Designing a minibinder against an Aeromonadaceae DUF6129 protein

A surface that mixes acids, bases and greasy side chains poses an awkward chemical problem. A binder has to cover the nonpolar parts without stranding nearby charges or backbone groups, which give up water as the proteins meet. That was the problem at this site on a DUF6129 family protein from Aeromonadaceae, whose sequence here may represent just one domain.

The target sequence: MAAISENLLVQIAAAVAKNGFDKAGRSTVQQQFPDIKLTYCLLDEMGPKEPFREYDGFSLFLVGNSDHCLSLTNILNEATGVVLAEE

The starting design, a helical minibinder of 93 residues: MSREERKRAAIRAYWERIARIALERGLATEEELLEIGPAHIVALMHFAQHGGDPEEFIRNIRNAMRKRIPGASEADLDEFERMLREVLRELMQ

Predicted structure:
Amino acid sequence: MAAISENLLVQIAAAVAKNGFDKAGRSTVQQQFPDIKLTYCLLDEMGPKEPFREYDGFSLFLVGNSDHCLSLTNILNEATGVVLAEE
Amino acid sequence: MSREERKRAAIRAYWERIARIALERGLATEEELLEIGPAHIVALMHFAQHGGDPEEFIRNIRNAMRKRIPGASEADLDEFERMLREVLRELMQ
Repeated sequence: MAAISENLLVQIAAAVAKNGFDKAGRSTVQQQFPDIKLTYCLLDEMGPKEPFREYDGFSLFLVGNSDHCLSLTNILNEATGVVLAEE
Repeated sequence: MSREERKRAAIRAYWERIARIALERGLATEEELLEIGPAHIVALMHFAQHGGDPEEFIRNIRNAMRKRIPGASEADLDEFERMLREVLRELMQ
């Protein structure tokens, strides 16, 4: 289980911005970060939840694994995956 | 409509139906459901995109619902689980 660093998040965000949100772009980004599960959704699906980072055209949320189920977290040290929410 | 758009729609419809039932039966408030929904939807998106053991996933989601909707009886959870199984079948196509 790999911890997600701030530097790694910067790299992920840059790759997402470069490759876009279609199927090919998502696959390209996932291949660059094979040890981190990236989940894509639409921003409105996140309801009132505050993103961990906001970018042009998308937001980033952190997920951890609490009680064997995915949960949103604002604590980078607890994160095991990233949600990329397209505006 | 693409395959991904259909799966996304199915997930939204599933959660909206769960939330409506919980609200109608007084199992949770609208505010509580707004707090629960995003994590629930994300878990299903994650399963659709990365796969996993469906029986383990169902068990984990049911346990999470029991904790997050403590007013839900086991009969309520049985009904929610049937709905979850339906959407998972659609996601695994």

Every structure and binding outcome that follows came from a computer prediction, and none was measured.

At the start, the binder's first helix faced the target's Arg26, Leu42, Asp44 and Glu45. Its second helix lay across Met46, Lys49 and the strands, while its third reached Asp67 and His68. Each candidate was made from, and compared with, the best design so far, which we will call the working design.

Candidate 1. We begin with R12E, and predicted affinity fell. The binder's Arg12, on the first helix, had formed salt bridges with the target's Asp44 and Glu45. With glutamate there, the model could not place the binder reliably. An acid facing other acids probably turned attraction into repulsion, and the edit was dropped.

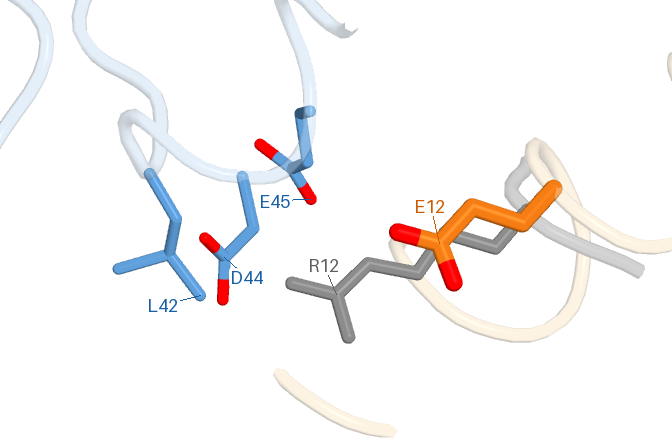
R12E near the target's Leu42, Asp44 and Glu45, with the old side chain in gray, the new one in orange and target residues in blue. The close-ups each come from a single predicted structure, whose polar contacts are dashed; only those that persist from model to model count as bonds in the text.

Candidate 2. A43S had a neutral predicted effect. The binder's Ala43, on the second helix, only grazed the target's Leu70, and serine did the same. Adding a small hydroxyl at so marginal a contact apparently mattered little, and alanine stayed.

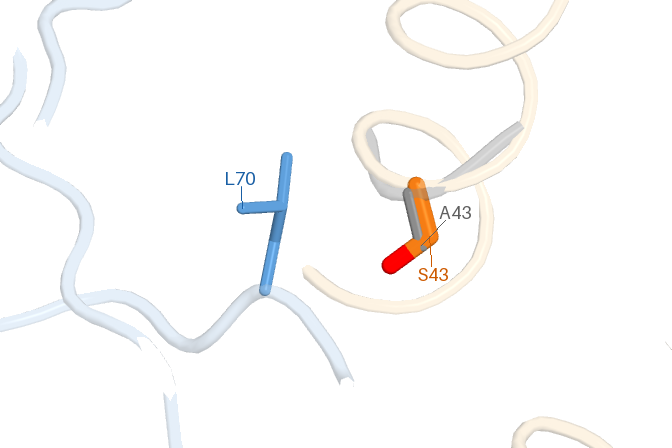
A43S beside the target's Leu70.

Candidate 3. With R8E+H50N, the design was far less likely to bind, by the model. The binder's Arg8 had rested on the target's Leu42 and paired with Glu45, although it also sat near the like-charged Arg26. The binder's His50 had leaned on the target's Lys37 and hydrogen-bonded to the Leu38 backbone. No dependable pose remained. Charge reversal beside Glu45 and loss of the ring were both plausible causes, and neither edit was kept.

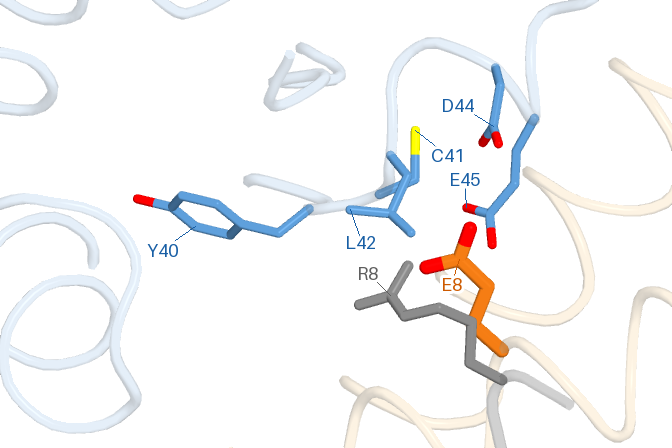
R8E, with the variant laid onto the earlier design's pose, near the target's Leu42, Asp44 and Glu45.

Candidate 4. Back on the first helix, R12Y had a negative predicted effect. The binder gave up Arg12's salt bridges to the target's Asp44 and Glu45, and its placement again became uncertain. Tyrosine offers bulk and a hydrogen bond donor, but no charge. Since both a neutral and an acidic replacement lost ground, positive charge seemed to be what mattered, and arginine remained.

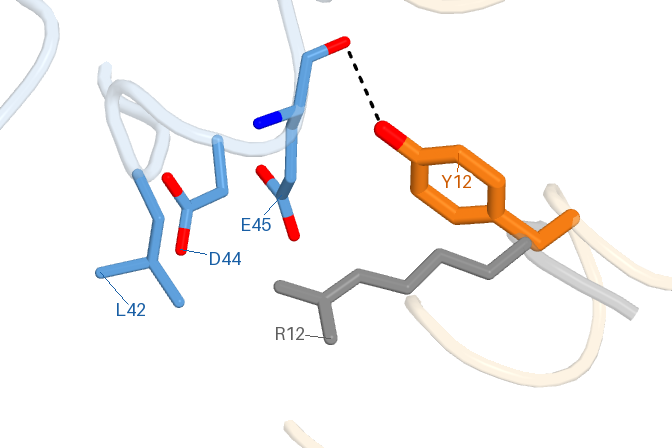
R12Y near the target's Leu42, Asp44 and Glu45.

Candidate 5. Predicted affinity rose with L88V. This position lay on the binder's fourth helix, where neither leucine nor valine touched the target consistently, so the contacts offered no explanation. The smaller side chain may have altered how the binder's own helices packed. Val88 entered the working design.

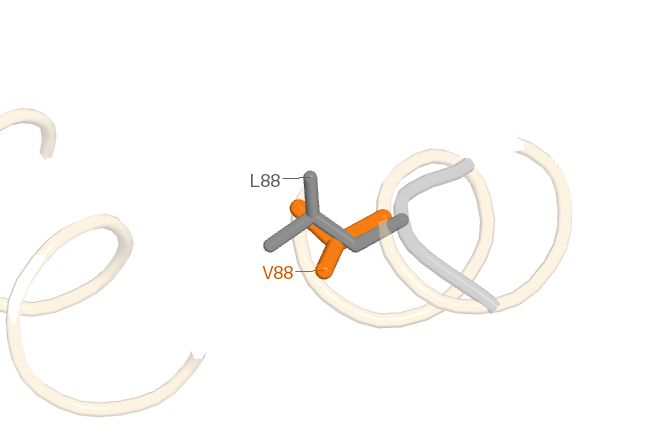
L88V, with no target residue close enough to be drawn.

Candidate 6. On the third helix, N60S lowered predicted affinity. The binder's Asn60 had both hydrogen-bonded to the backbone of the target's His68 and nestled against that residue. Serine preserved the bond but lost the packing, which suggested that the larger amide supplied useful surface contact too. Asparagine was retained.

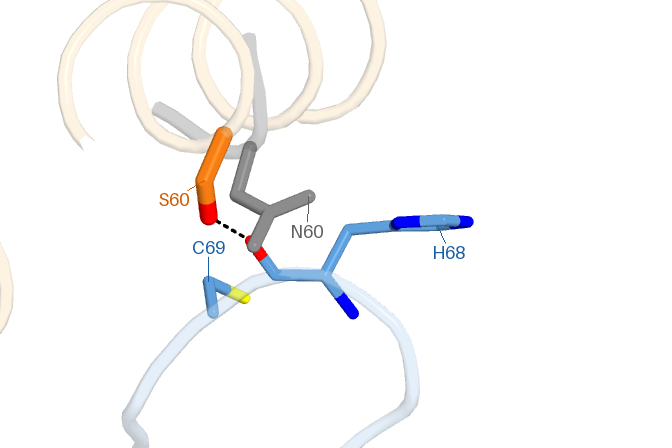
N60S beside the target's His68 and Cys69.

Candidate 7. H46Y made the design less likely to bind, by the model. The binder's His46, on the second helix, had lain against the target's Lys37 and Leu70, and tyrosine touched the same residues. The contacts therefore left the drop unexplained, though the larger ring may have fitted less comfortably. Histidine stayed.

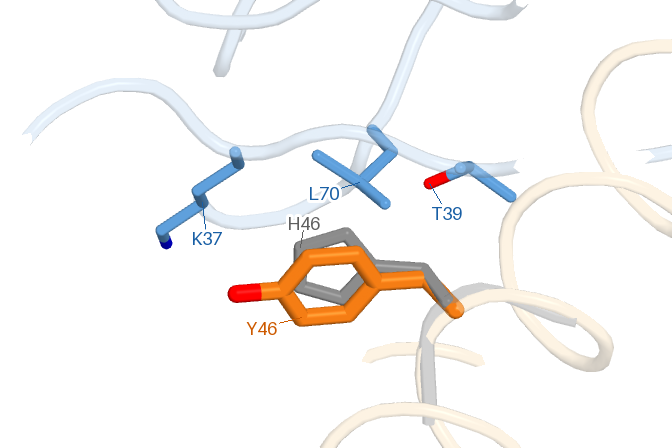
H46Y among the target's Lys37, Thr39 and Leu70.

Candidate 8. The predicted effect of E35Q was positive. The binder's Glu35, on the second helix, had made a salt bridge and a backbone hydrogen bond with the target's loop residue Lys49. Glutamine kept the backbone bond and replaced the ion pair with an ordinary hydrogen bond. One reading is that a neutral amide cost less to strip of water while still satisfying the lysine. Gln35 was carried forward.

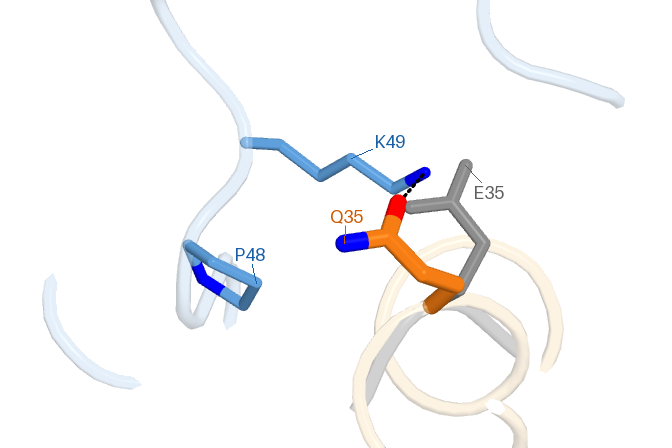
E35Q beside the target's Pro48 and Lys49.

Candidate 9. For H50L, predicted affinity fell sharply. The binder's His50, on the second helix, had combined contact with the target's Lys37 and a hydrogen bond to the Leu38 backbone. With leucine, no convincing arrangement of the complex emerged. A hydrocarbon side chain cannot make that bond, and it probably lacked the ring's flat fit as well. The working design kept histidine.

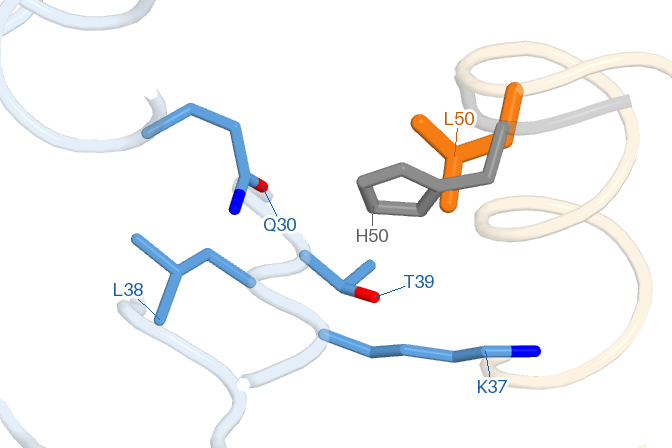
H50L near the target's Gln30, Lys37, Leu38 and Thr39.

Candidate 10. R8L+K67V had a strongly negative predicted effect. The binder's Arg8 had paired with the target's Glu45, and its Lys67, on the third helix, with the target's Asp67. Nonpolar replacements could form neither salt bridge, and the model lost confidence in the pose. Leaving those acids without partners was a likely cause, but the blame could not be divided. Both edits were discarded.

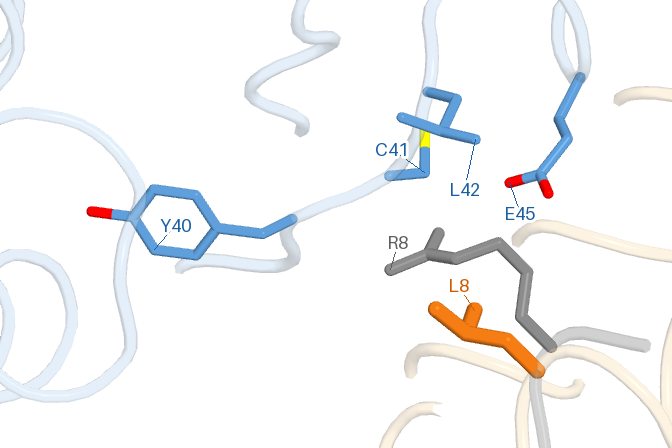
R8L near the target's Tyr40, Cys41, Leu42 and Glu45.

Candidate 11. With E4D+A39L, the design became more likely to bind, by the model. On the binder's first helix, the shorter Asp4 preserved the salt bridge to the target's Arg26. On its second, Ala39 had merely brushed the target's Leu70, whereas leucine reached Lys49 and Leu72. The binder's Ile41 also settled against the target's Glu45. Fuller nonpolar packing was an appealing explanation, but neither edit was tested alone. Both joined the working design.

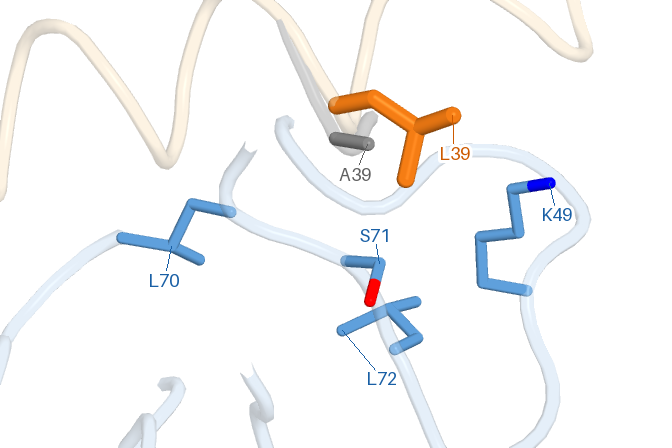
A39L among the target's Lys49, Leu70, Ser71 and Leu72.

Candidate 12. M45Y raised predicted affinity. The binder's Met45, on the second helix, had only skimmed the target's Thr39, Tyr40, Cys41 and Glu45. Tyrosine packed against Cys41 and Glu45 and hydrogen-bonded to the latter, so a ring with a polar tip appeared to suit this mixed patch. Elsewhere, the binder's Arg68 gained a hydrogen bond to the target's Leu70 backbone, while its Arg8 stopped packing on Glu45 but kept the salt bridge. Tyr45 was adopted.

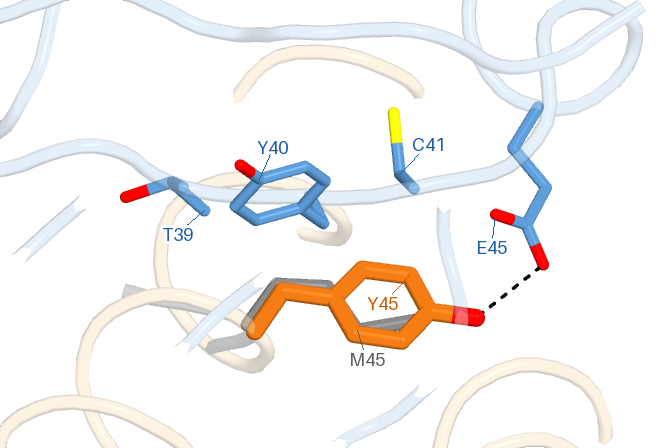
M45Y among the target's Thr39, Tyr40, Cys41 and Glu45.

Candidate 13. Predicted affinity dropped steeply with D4N+H50N. The binder's Asn4, lacking aspartate's charge, lost hold of the target's Arg26. Its Asn50 still bonded to the target's Leu38 backbone but no longer rested on Lys37. New contacts, from the binder's Val42 to the target's Leu70 and from its His46 to Lys37, did not compensate. Either the missing charge or the missing ring could have been responsible, and both edits were set aside.

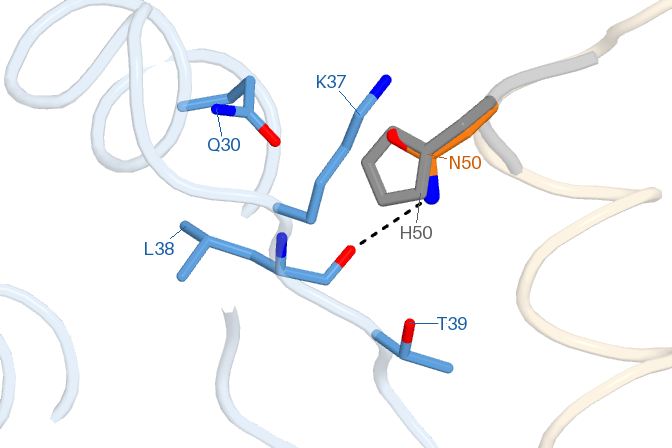
H50N near the target's Gln30, Lys37, Leu38 and Thr39.

Candidate 14. L34E left the design about as likely to bind, by the model. The binder's Leu34, on the second helix, had rested on the target's Pro48, and so did glutamate. Its methylene groups presumably supplied enough contact while the charge stayed in water. Leucine remained.

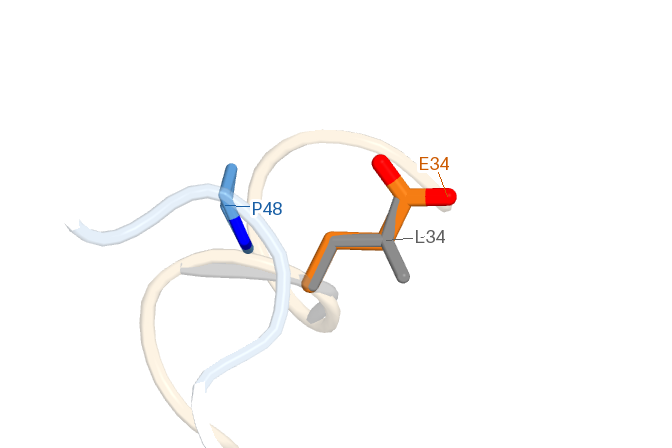
L34E beside the target's Pro48.

Candidate 15. After L39M, predicted affinity held steady. By now the binder's Leu39 packed only on the target's Leu72, and methionine spread over Leu70, Ser71 and Leu72. Meanwhile, the binder's Arg68 lost its bond to the Leu70 backbone. Either sizeable nonpolar side chain seemed acceptable, and touching more residues brought no evident benefit. Leu39 stayed.

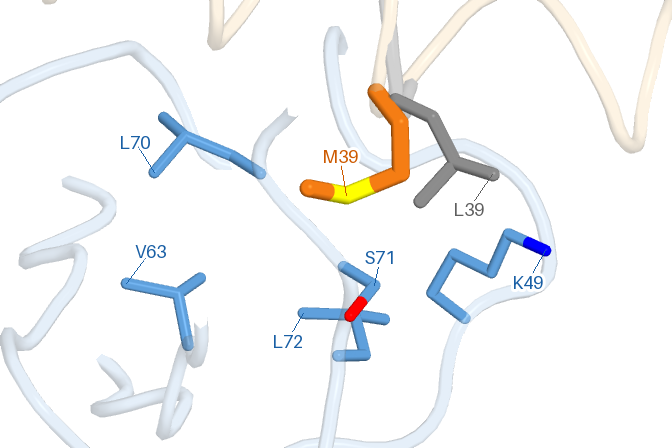
L39M near the target's Leu70, Ser71 and Leu72.

Candidate 16. The predicted effect of R68Q was negligible. The binder's Arg68, on the third helix, had hydrogen-bonded to the target's Leu70 backbone, whereas glutamine found no lasting partner. The binder's Gln49 picked up contact with the target's Thr39. The arginine's bond thus looked dispensable, but with no gain the edit was not adopted.

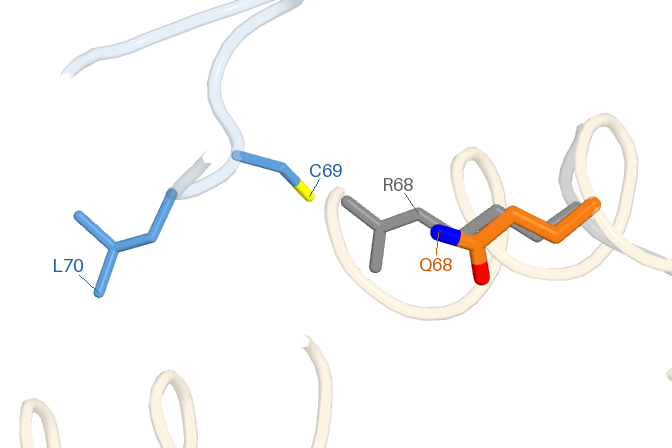
R68Q near the target's Cys69 and Leu70.

Candidate 17. R8L+P38A left the design much less likely to bind, by the model. The binder's Leu8 lost arginine's contacts with the target's Leu42 and Glu45, while its Ala38, on the second helix, touched the target's Met46 and Lys49 as proline had. The binder's Gln49 gained contact with the target's Thr39, but its Arg12 lost the bridge to Asp44, and its Gln35 and Arg68 lost backbone hydrogen bonds. Removing the charge or the rigid proline may have shifted the wider interface. Neither edit was kept.

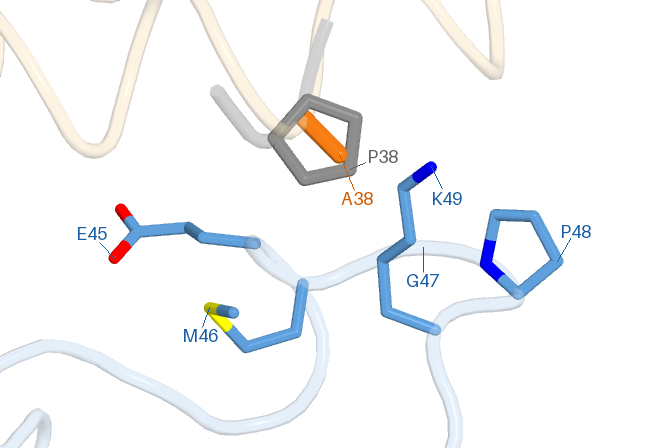
P38A near the target's Glu45, Met46, Pro48 and Lys49.

The best design overall was candidate 12, carrying E4D+E35Q+A39L+M45Y+L88V. Its predicted affinity was far above that of the start, and the model was confident of its interface.

The final sequence: MSRDERKRAAIRAYWERIARIALERGLATEEELLQIGPLHIVALYHFAQHGGDPEEFIRNIRNAMRKRIPGASEADLDEFERMLREVVRELMQ

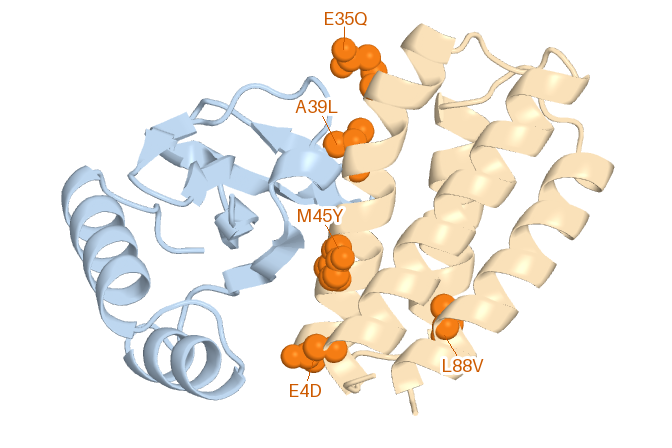
The whole final complex, with the target in pale blue, the binder in pale orange and side chains that differ from the start as orange spheres.

So what did this target want? On the binder's first helix, the predictions favored a positive Arg12 facing the target's Asp44 and Glu45. They also supported keeping the binder's Arg8 against Glu45, an acid at its position 4 against Arg26, and its Lys67 against Asp67, although those positions were only ever changed alongside others.

Along the second helix, they favored the binder's neutral Gln35 beside the target's Lys49, and its Tyr45, both packing and hydrogen-bonding, at Cys41 and Glu45. Leucine or methionine served at binder position 39 over the target's Leu72, while the binder's Pro38 and Val42 covered Met46. Against the target's backbone, the preferred side chains packed as well as bonded: the binder's His50 at Lys37 and Leu38, and its Asn60 at His68. Away from the interface, Val88 was favored for reasons that stayed unclear.

Binder positions 34, 43 and 68 tolerated the edits tried. What the predictions argued against was removing the charges that paired with the target's acids, replacing the binder's His50, enlarging its His46 to tyrosine, or shortening its Asn60 to serine.